Researcher: A phenylalanine stands out on the tail of our target, a MoaD/ThiS family protein from a Candidatus Bathyarchaeota archaeon, just before its terminal glycines.

The target sequence is: MKVKLKLYGDLKAKANKSEIELSMPKGSKVRDLLFIISKNFNEEFKEALLNSSGKLKPTIIMLVNGRNIDFINKLETQLADGDIISLVPAVFGG

The starting 67-residue minibinder is: MSRVELFKAIAEEFGNEEVFDYLKAMLGDEDDLYELLSEMPEDDIFSLYVKIAAFFDKEEYEEILRS

The predicted pose of the binder on its target:
């Protein structure tokens, strides 16, 4: 399945892209997405998004199709083909 | 009412209008701000305000304005 990351603010600047398309196994969850990011993206981008244990920084807001994952199922939020995942930093410069 | 107008109304109601300008500055692009807010449900706009307001640092914001 394919999902699209939409990047905002400092994340967009560090990636030098506003959007990234990812392929992942059918039935993947947000936790699996974070694992893919931790393995496949440059260090500067990872440090902007993830803490040292590979979990999403509390200062990052993640939306799945406009809904904050805190209101869905957090790391267990199920992803589907064509999902748009927006990553929004809540603070400047980390 | 647009989601942008809703965010502004929430910020004004809580007496914290600078939170909207802070979010705009944080995103760095007014079109991105409108795009982000437009895709969110109404309930998520309030929750977003609460989260941004909790991280809002007036001194940090004023420093950004000078850069």
């Amino acid at each position: 399945m394919k999902v699209k990351l939409k990047l905002y603010g400092d994340l967009k600047a560090k990636a030098n892209k506003s959007e990234i398309e990812l392929s992942m196994p059918k039935g993947s969850k947000v936790r699996d997405l974070l694992f893919i990011i931790s393995k496949n993206f440059n260090e500067e981008f990872k440090e902007a998004l993830l803490n040292s244990s590979g979990k999403l920084k509390p200062t990052i807001i993640m939306l799945v199709n406009g809904r904050n994952i805190d209101f869905i199922n957090k790391l267990e939020t199920q992803l589907a083909d064509g999902d748009i995942i927006s990553l929004v930093p809540a603070v400047f410069g980390g | 009412m647009s989601r942008v107008e809703l965010f502004k109304a929430i910020a004004e109601e809580f007496g914290n209008e600078e939170v909207f300008d802070y979010l705009k500055a944080m995103l760095g692009d007014e079109d991105d701000l409108y795009e982000l807010l437009s895709e969110m449900p109404e309930d998520d706009i309030f929750s977003l305000y609460v989260k941004i307001a909790a991280f809002f640092d007036k001194e940090e914001y004023e420093e950004i304005l000078r850069s």

Modeller: That is Phe92, which lies against the binder's second helix and Ile64. All structures and outcomes here are computed predictions, not measurements. Each variant is built on, and compared with, the best design so far, called the reference.

Researcher: With A25P/D32T/E39G in the binder, is the complex more or less stable?

Modeller: Far less stable, by prediction, with no reliable pose. The substitutions remove Asp32's salt bridge to target Lys12 and Glu39's to target Lys6. Proline and glycine may also destabilize their helices.

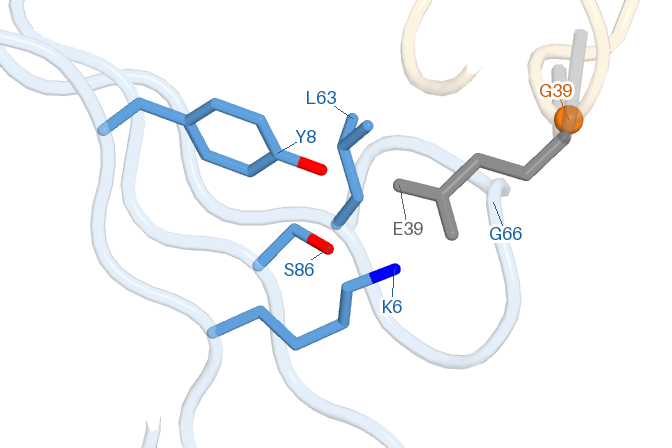
E39G overlaid on the earlier pose near target Lys6 and Ser86, with the old side chain gray, the new orange and target residues blue. Throughout, dashed lines are the polar contacts of just the one model drawn; the discussion ignores those that don't recur across predictions.

Researcher: Which way does L36W/I64Y move binding?

Modeller: Sharply downward in the prediction, and the placement becomes uncertain. Leu36 sits against target Tyr8 and Val88, and Ile64 against target Phe92. Larger rings may not fit, though either could be responsible.

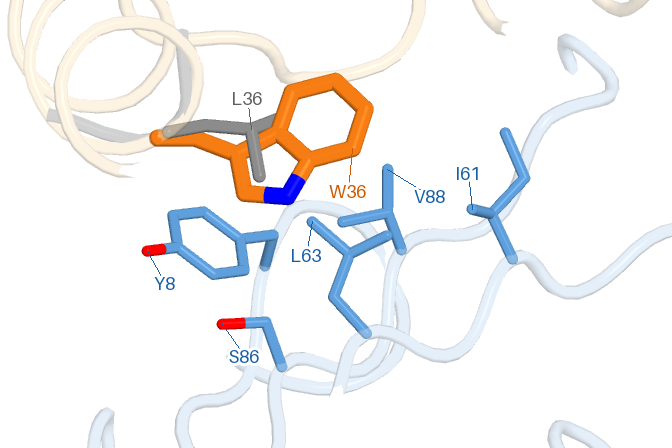
L36W with target Tyr8 and Val88.

Researcher: Suppose we introduce L27Y/L36F/K51E. What happens?

Modeller: Predicted binding weakens greatly, leaving no trustworthy pose. Both leucines touch target Tyr8, where rings might crowd. Glutamate also cannot replace Lys51's hydrogen bond to the backbone of target Pro58.

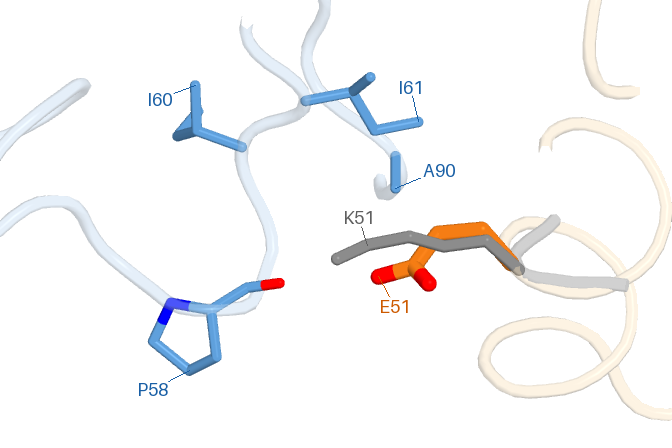
K51E overlaid on the earlier pose near target Pro58 and Ile61.

Researcher: What's the verdict on A25G/M40I?

Modeller: Indifferent: no real predicted change, so the reference stays. Gly25 largely gives up alanine's contact with target Phe92, while Ile40 keeps methionine's contact with target Leu63 and adds Gly66.

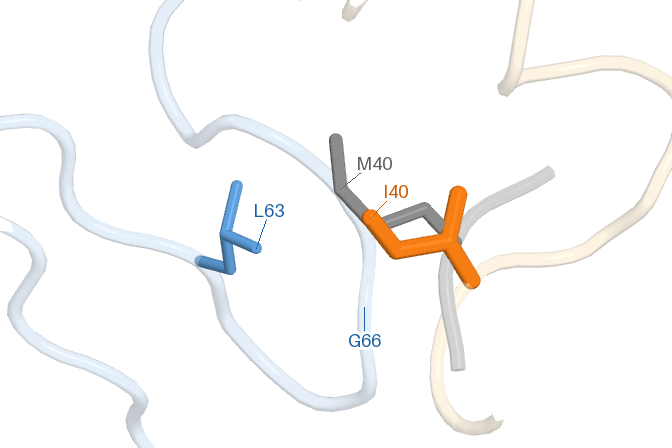
M40I with target Leu63 and Gly66.

Researcher: Does A25R/L48D improve affinity?

Modeller: No, predicted affinity drops steeply, and no dependable pose emerges. Ala25 adjoins target Phe92, and Leu48 grazes target Ile61. Putting charges by these nonpolar groups is probably costly.

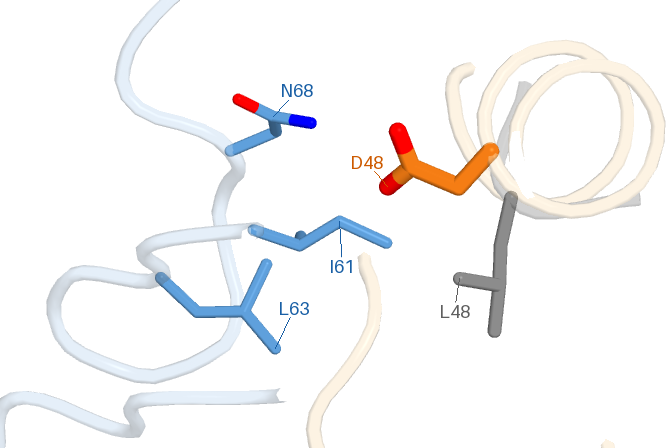
L48D overlaid on the earlier pose near target Ile61 and Leu63.

Researcher: Would M26V/S38D make the complex more or less stable?

Modeller: More stable in the model, making this the reference. Val26 keeps methionine's contacts with target Pro89, Val91 and Phe92, but not Ala90. A compact side chain may suit the tail, although Asp38, without lasting target contact, could contribute indirectly.

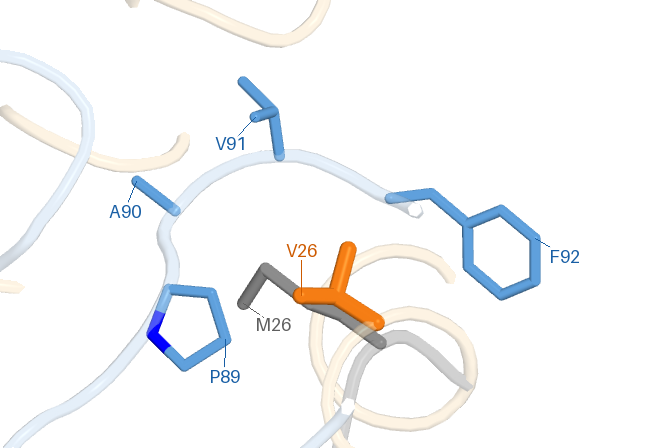
M26V with target Pro89 through Phe92.

Researcher: In what direction does D32E/P41M/F55E take binding?

Modeller: Far downward, as predicted. Glu32 retains the bridge to target Lys12 but trades Tyr8 packing for a backbone hydrogen bond to Gly9. Met41 gains contact with target Gly66 and Arg67. Glu55 keeps target Val91 but loses Thr59 and Ala90, and that lost nonpolar cover may outweigh the gains.

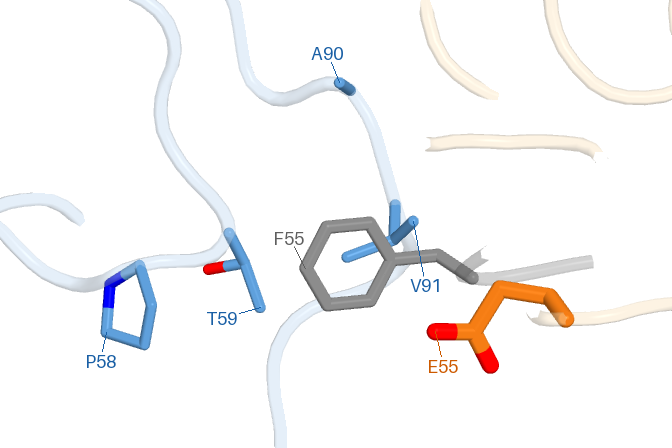
F55E with target Thr59, Ala90 and Val91.

Researcher: Suppose we try L27F/F55Y?

Modeller: Binding is expected to weaken. Phe27 presses on target Tyr8 and Val88, which leucine only brushes in this reference, and Tyr55 adds a hydrogen bond to target Pro58's backbone. Binder Tyr22 loses its bond to target Ala90's backbone, so the extra bulk may displace the tail.

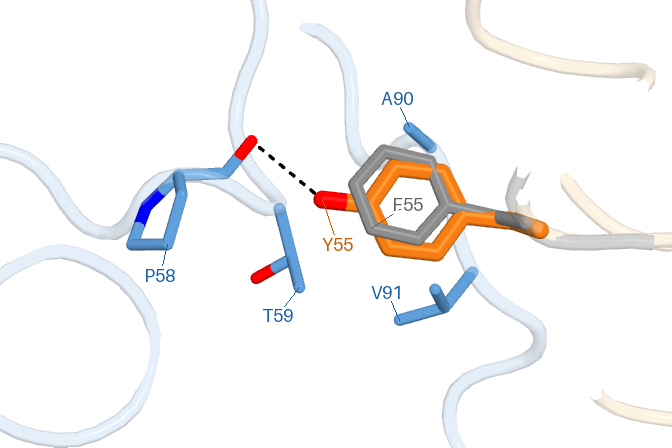
F55Y with target Pro58, Thr59, Ala90 and Val91.

Researcher: And the verdict on E35Q/I52T?

Modeller: Unfavorable: weaker predicted binding. Neutral Gln35 gives up the salt bridge to target Lys6, and smaller, polar Thr52 loses isoleucine's packing on target Ala90. Either loss could matter.

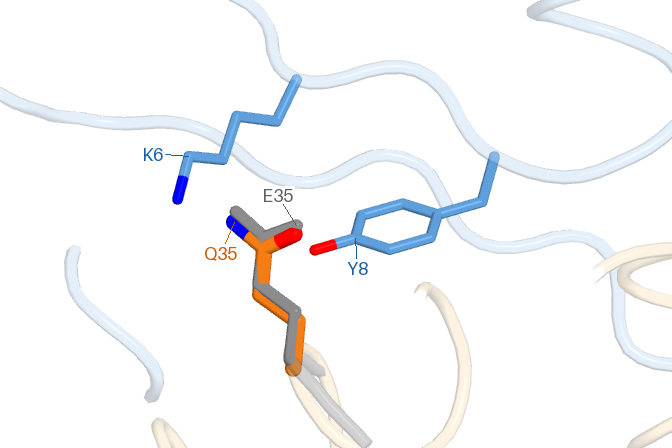
E35Q with target Lys6 and Tyr8.

Researcher: Is affinity improved by R3K/L48F?

Modeller: Yes, modelled affinity improves, and both carry forward. Position 3 makes no lasting target contact, whereas Phe48 rests on target Ile61, which leucine hardly reaches. Filling that nonpolar space is the likelier explanation, even as binder Lys51 loses its bond to target Pro58.

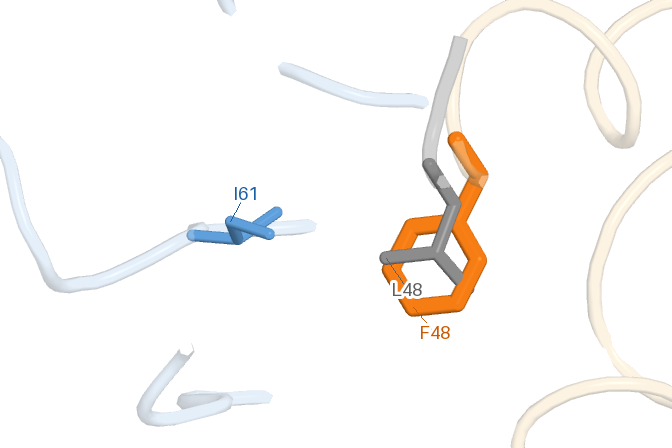
L48F with target Ile61.

Researcher: Is the complex more or less stable with Y22V/E39Y?

Modeller: Less stable, by prediction. Val22 loses tyrosine's packing on target Phe92 and its hydrogen bond to Ala90's backbone. Tyr39 lies against target Asn65 and Gly66, abandoning glutamate's polar links to Lys6, Tyr8 and Ser86. Their effects cannot be separated here.

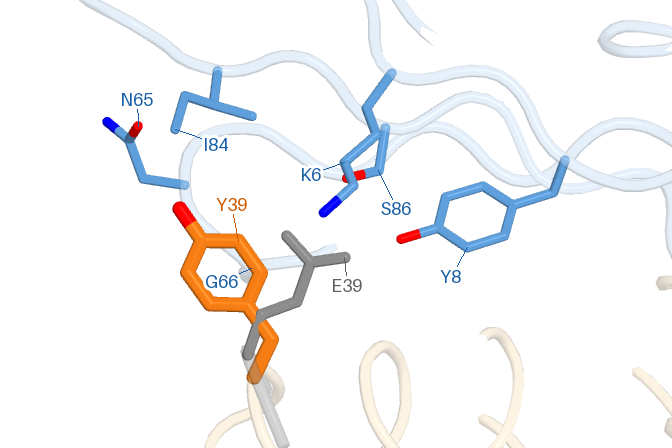
E39Y with target Lys6, Asn65, Gly66 and Ser86.

Researcher: Where does A25G/D44E move binding?

Modeller: Upward in the prediction, giving a new reference. Glu44 keeps the salt bridge to target Arg67, loses contact with Phe71 and hydrogen-bonds to Asn68's backbone. Its longer reach may help. Gly25 again withdraws from target Phe92, and its share is unclear.

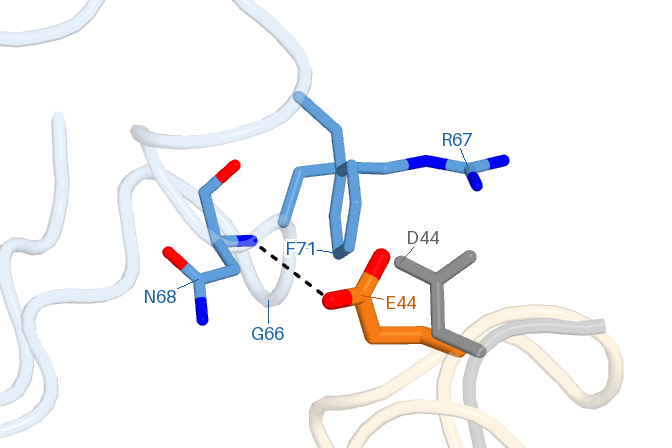
D44E with target Arg67, Asn68 and Phe71.

Researcher: What if Y61A/S67Q is introduced?

Modeller: Predicted binding improves, and both are kept. Neither binder position holds a steady target contact before or after, so the contacts don't explain it.

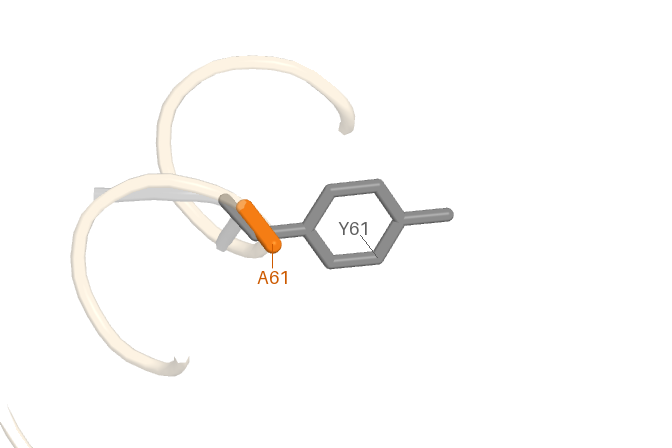
Y61A, with no target residue near enough to draw.

Researcher: What's the verdict on E39S/A54K?

Modeller: Indifferent by prediction, so neither is adopted. Ser39 drops the links to target Lys6, Tyr8 and Ser86, merely brushing Asn65 and Gly66, while position 54 stays off the interface. Glu39's polar network therefore looks dispensable.

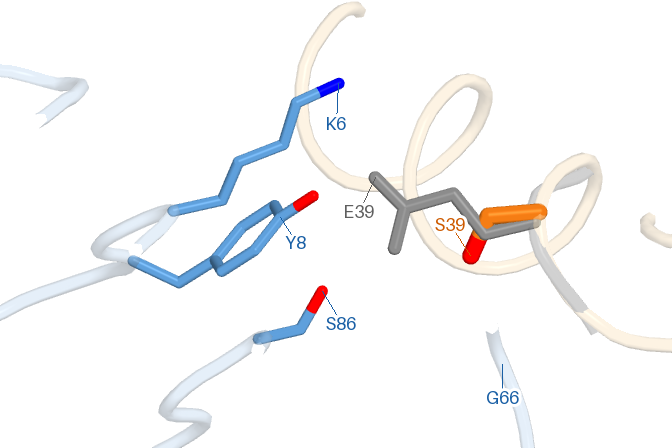
E39S with target Lys6, Tyr8 and Ser86.

Researcher: Does L33V/E39S/E59Y raise affinity?

Modeller: Yes, predicted affinity rises, and this becomes the reference. Ser39 sheds the same links, and position 33 has no persistent target contact. Glu59 only skims target Val91, but Tyr59 settles against target Phe92. That aromatic pairing plausibly drives the gain, though it isn't isolated.

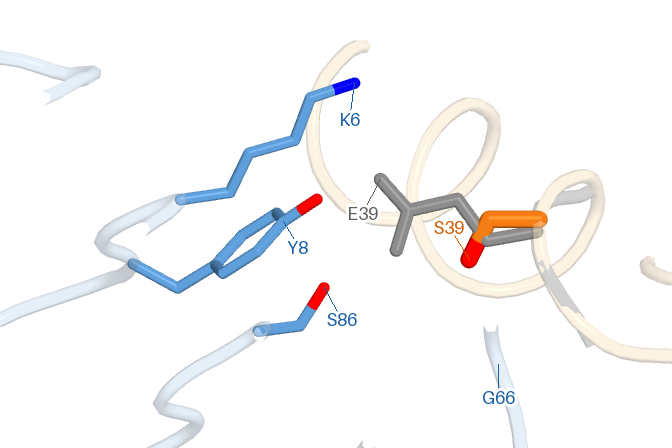
E39S with target Lys6, Gly66 and Ser86.

Researcher: More or less stable with G25W/D43Q?

Modeller: About equally stable in the model, so the reference stands. Trp25 covers target Phe92, but binder Tyr22 and Tyr59 lose hold of it. Gln43 forfeits aspartate's salt bridge to target Arg67, and Glu44's goes too. Gains and losses may cancel.

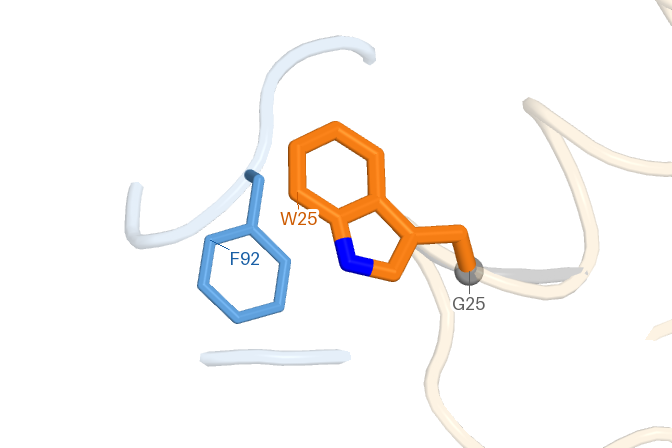
G25W with target Phe92.

Researcher: Which way does L27W/M40L/D43E send binding?

Modeller: Steeply downward, by prediction. Trp27 extends beyond target Tyr8 to Gly9, Val88 and Pro89's backbone. However, Leu40 loses target Leu63, and neither Glu43 nor Glu44 bridges to target Arg67. The large ring may shift the binder, or the other substitutions may loosen that edge.

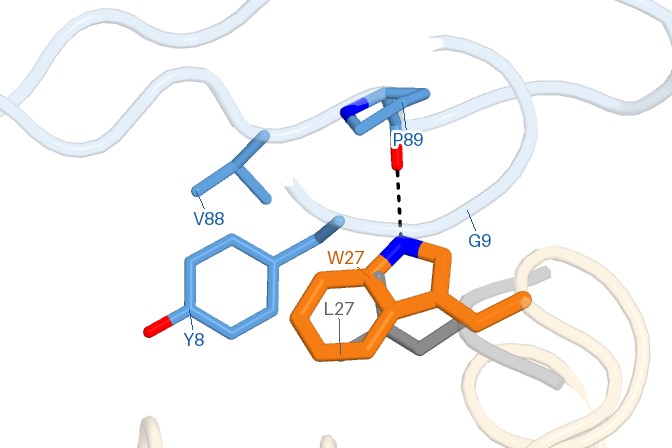
L27W with target Tyr8, Gly9, Val88 and Pro89.

Researcher: Which design is best overall?

Modeller: The one combining R3K/A25G/M26V/L33V/S38D/E39S/D44E/L48F/E59Y/Y61A/S67Q. It has a confidently modelled interface and is predicted to bind far better than the start.

Its sequence is: MSKVELFKAIAEEFGNEEVFDYLKGVLGDEDDVYELLDSMPEDEIFSFYVKIAAFFDKYEAEEILRQ

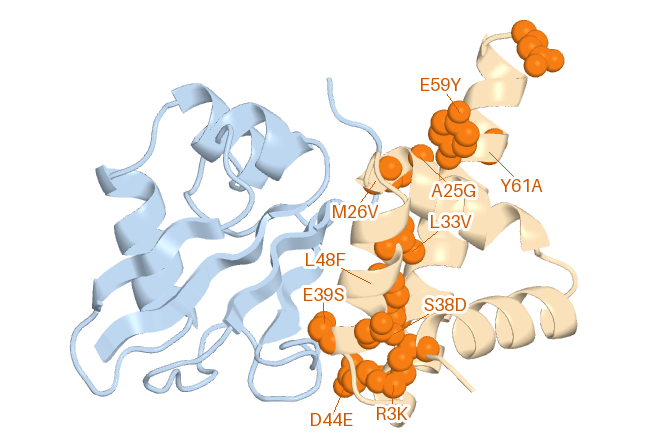
The final complex, with the target pale blue, the binder pale orange and side chains differing from the start as orange spheres.

Researcher: What does this target want from a binder?

Modeller: The predictions favor nonpolar cover for its Ala90–Phe92 tail, from binder Tyr22, compact Val26, Phe55 and Tyr59, with Tyr22 also hydrogen-bonding to the backbone. They favor Phe48 against target Ile61, Met40 against target Leu63, and leucines at 27 and 36 by target Tyr8.

Around those, the favored design pairs charges: binder Asp32 with target Lys12, Glu35 with Lys6, Asp43 and Glu44 with Arg67, and Lys51 with Asp70. Binder position 39 can be a small serine.

The predictions argue against aromatic rings at 27 or 36, acids at 48 or 55, and proline in the second helix. Since substitutions always come in groups, these position-by-position preferences remain inferences.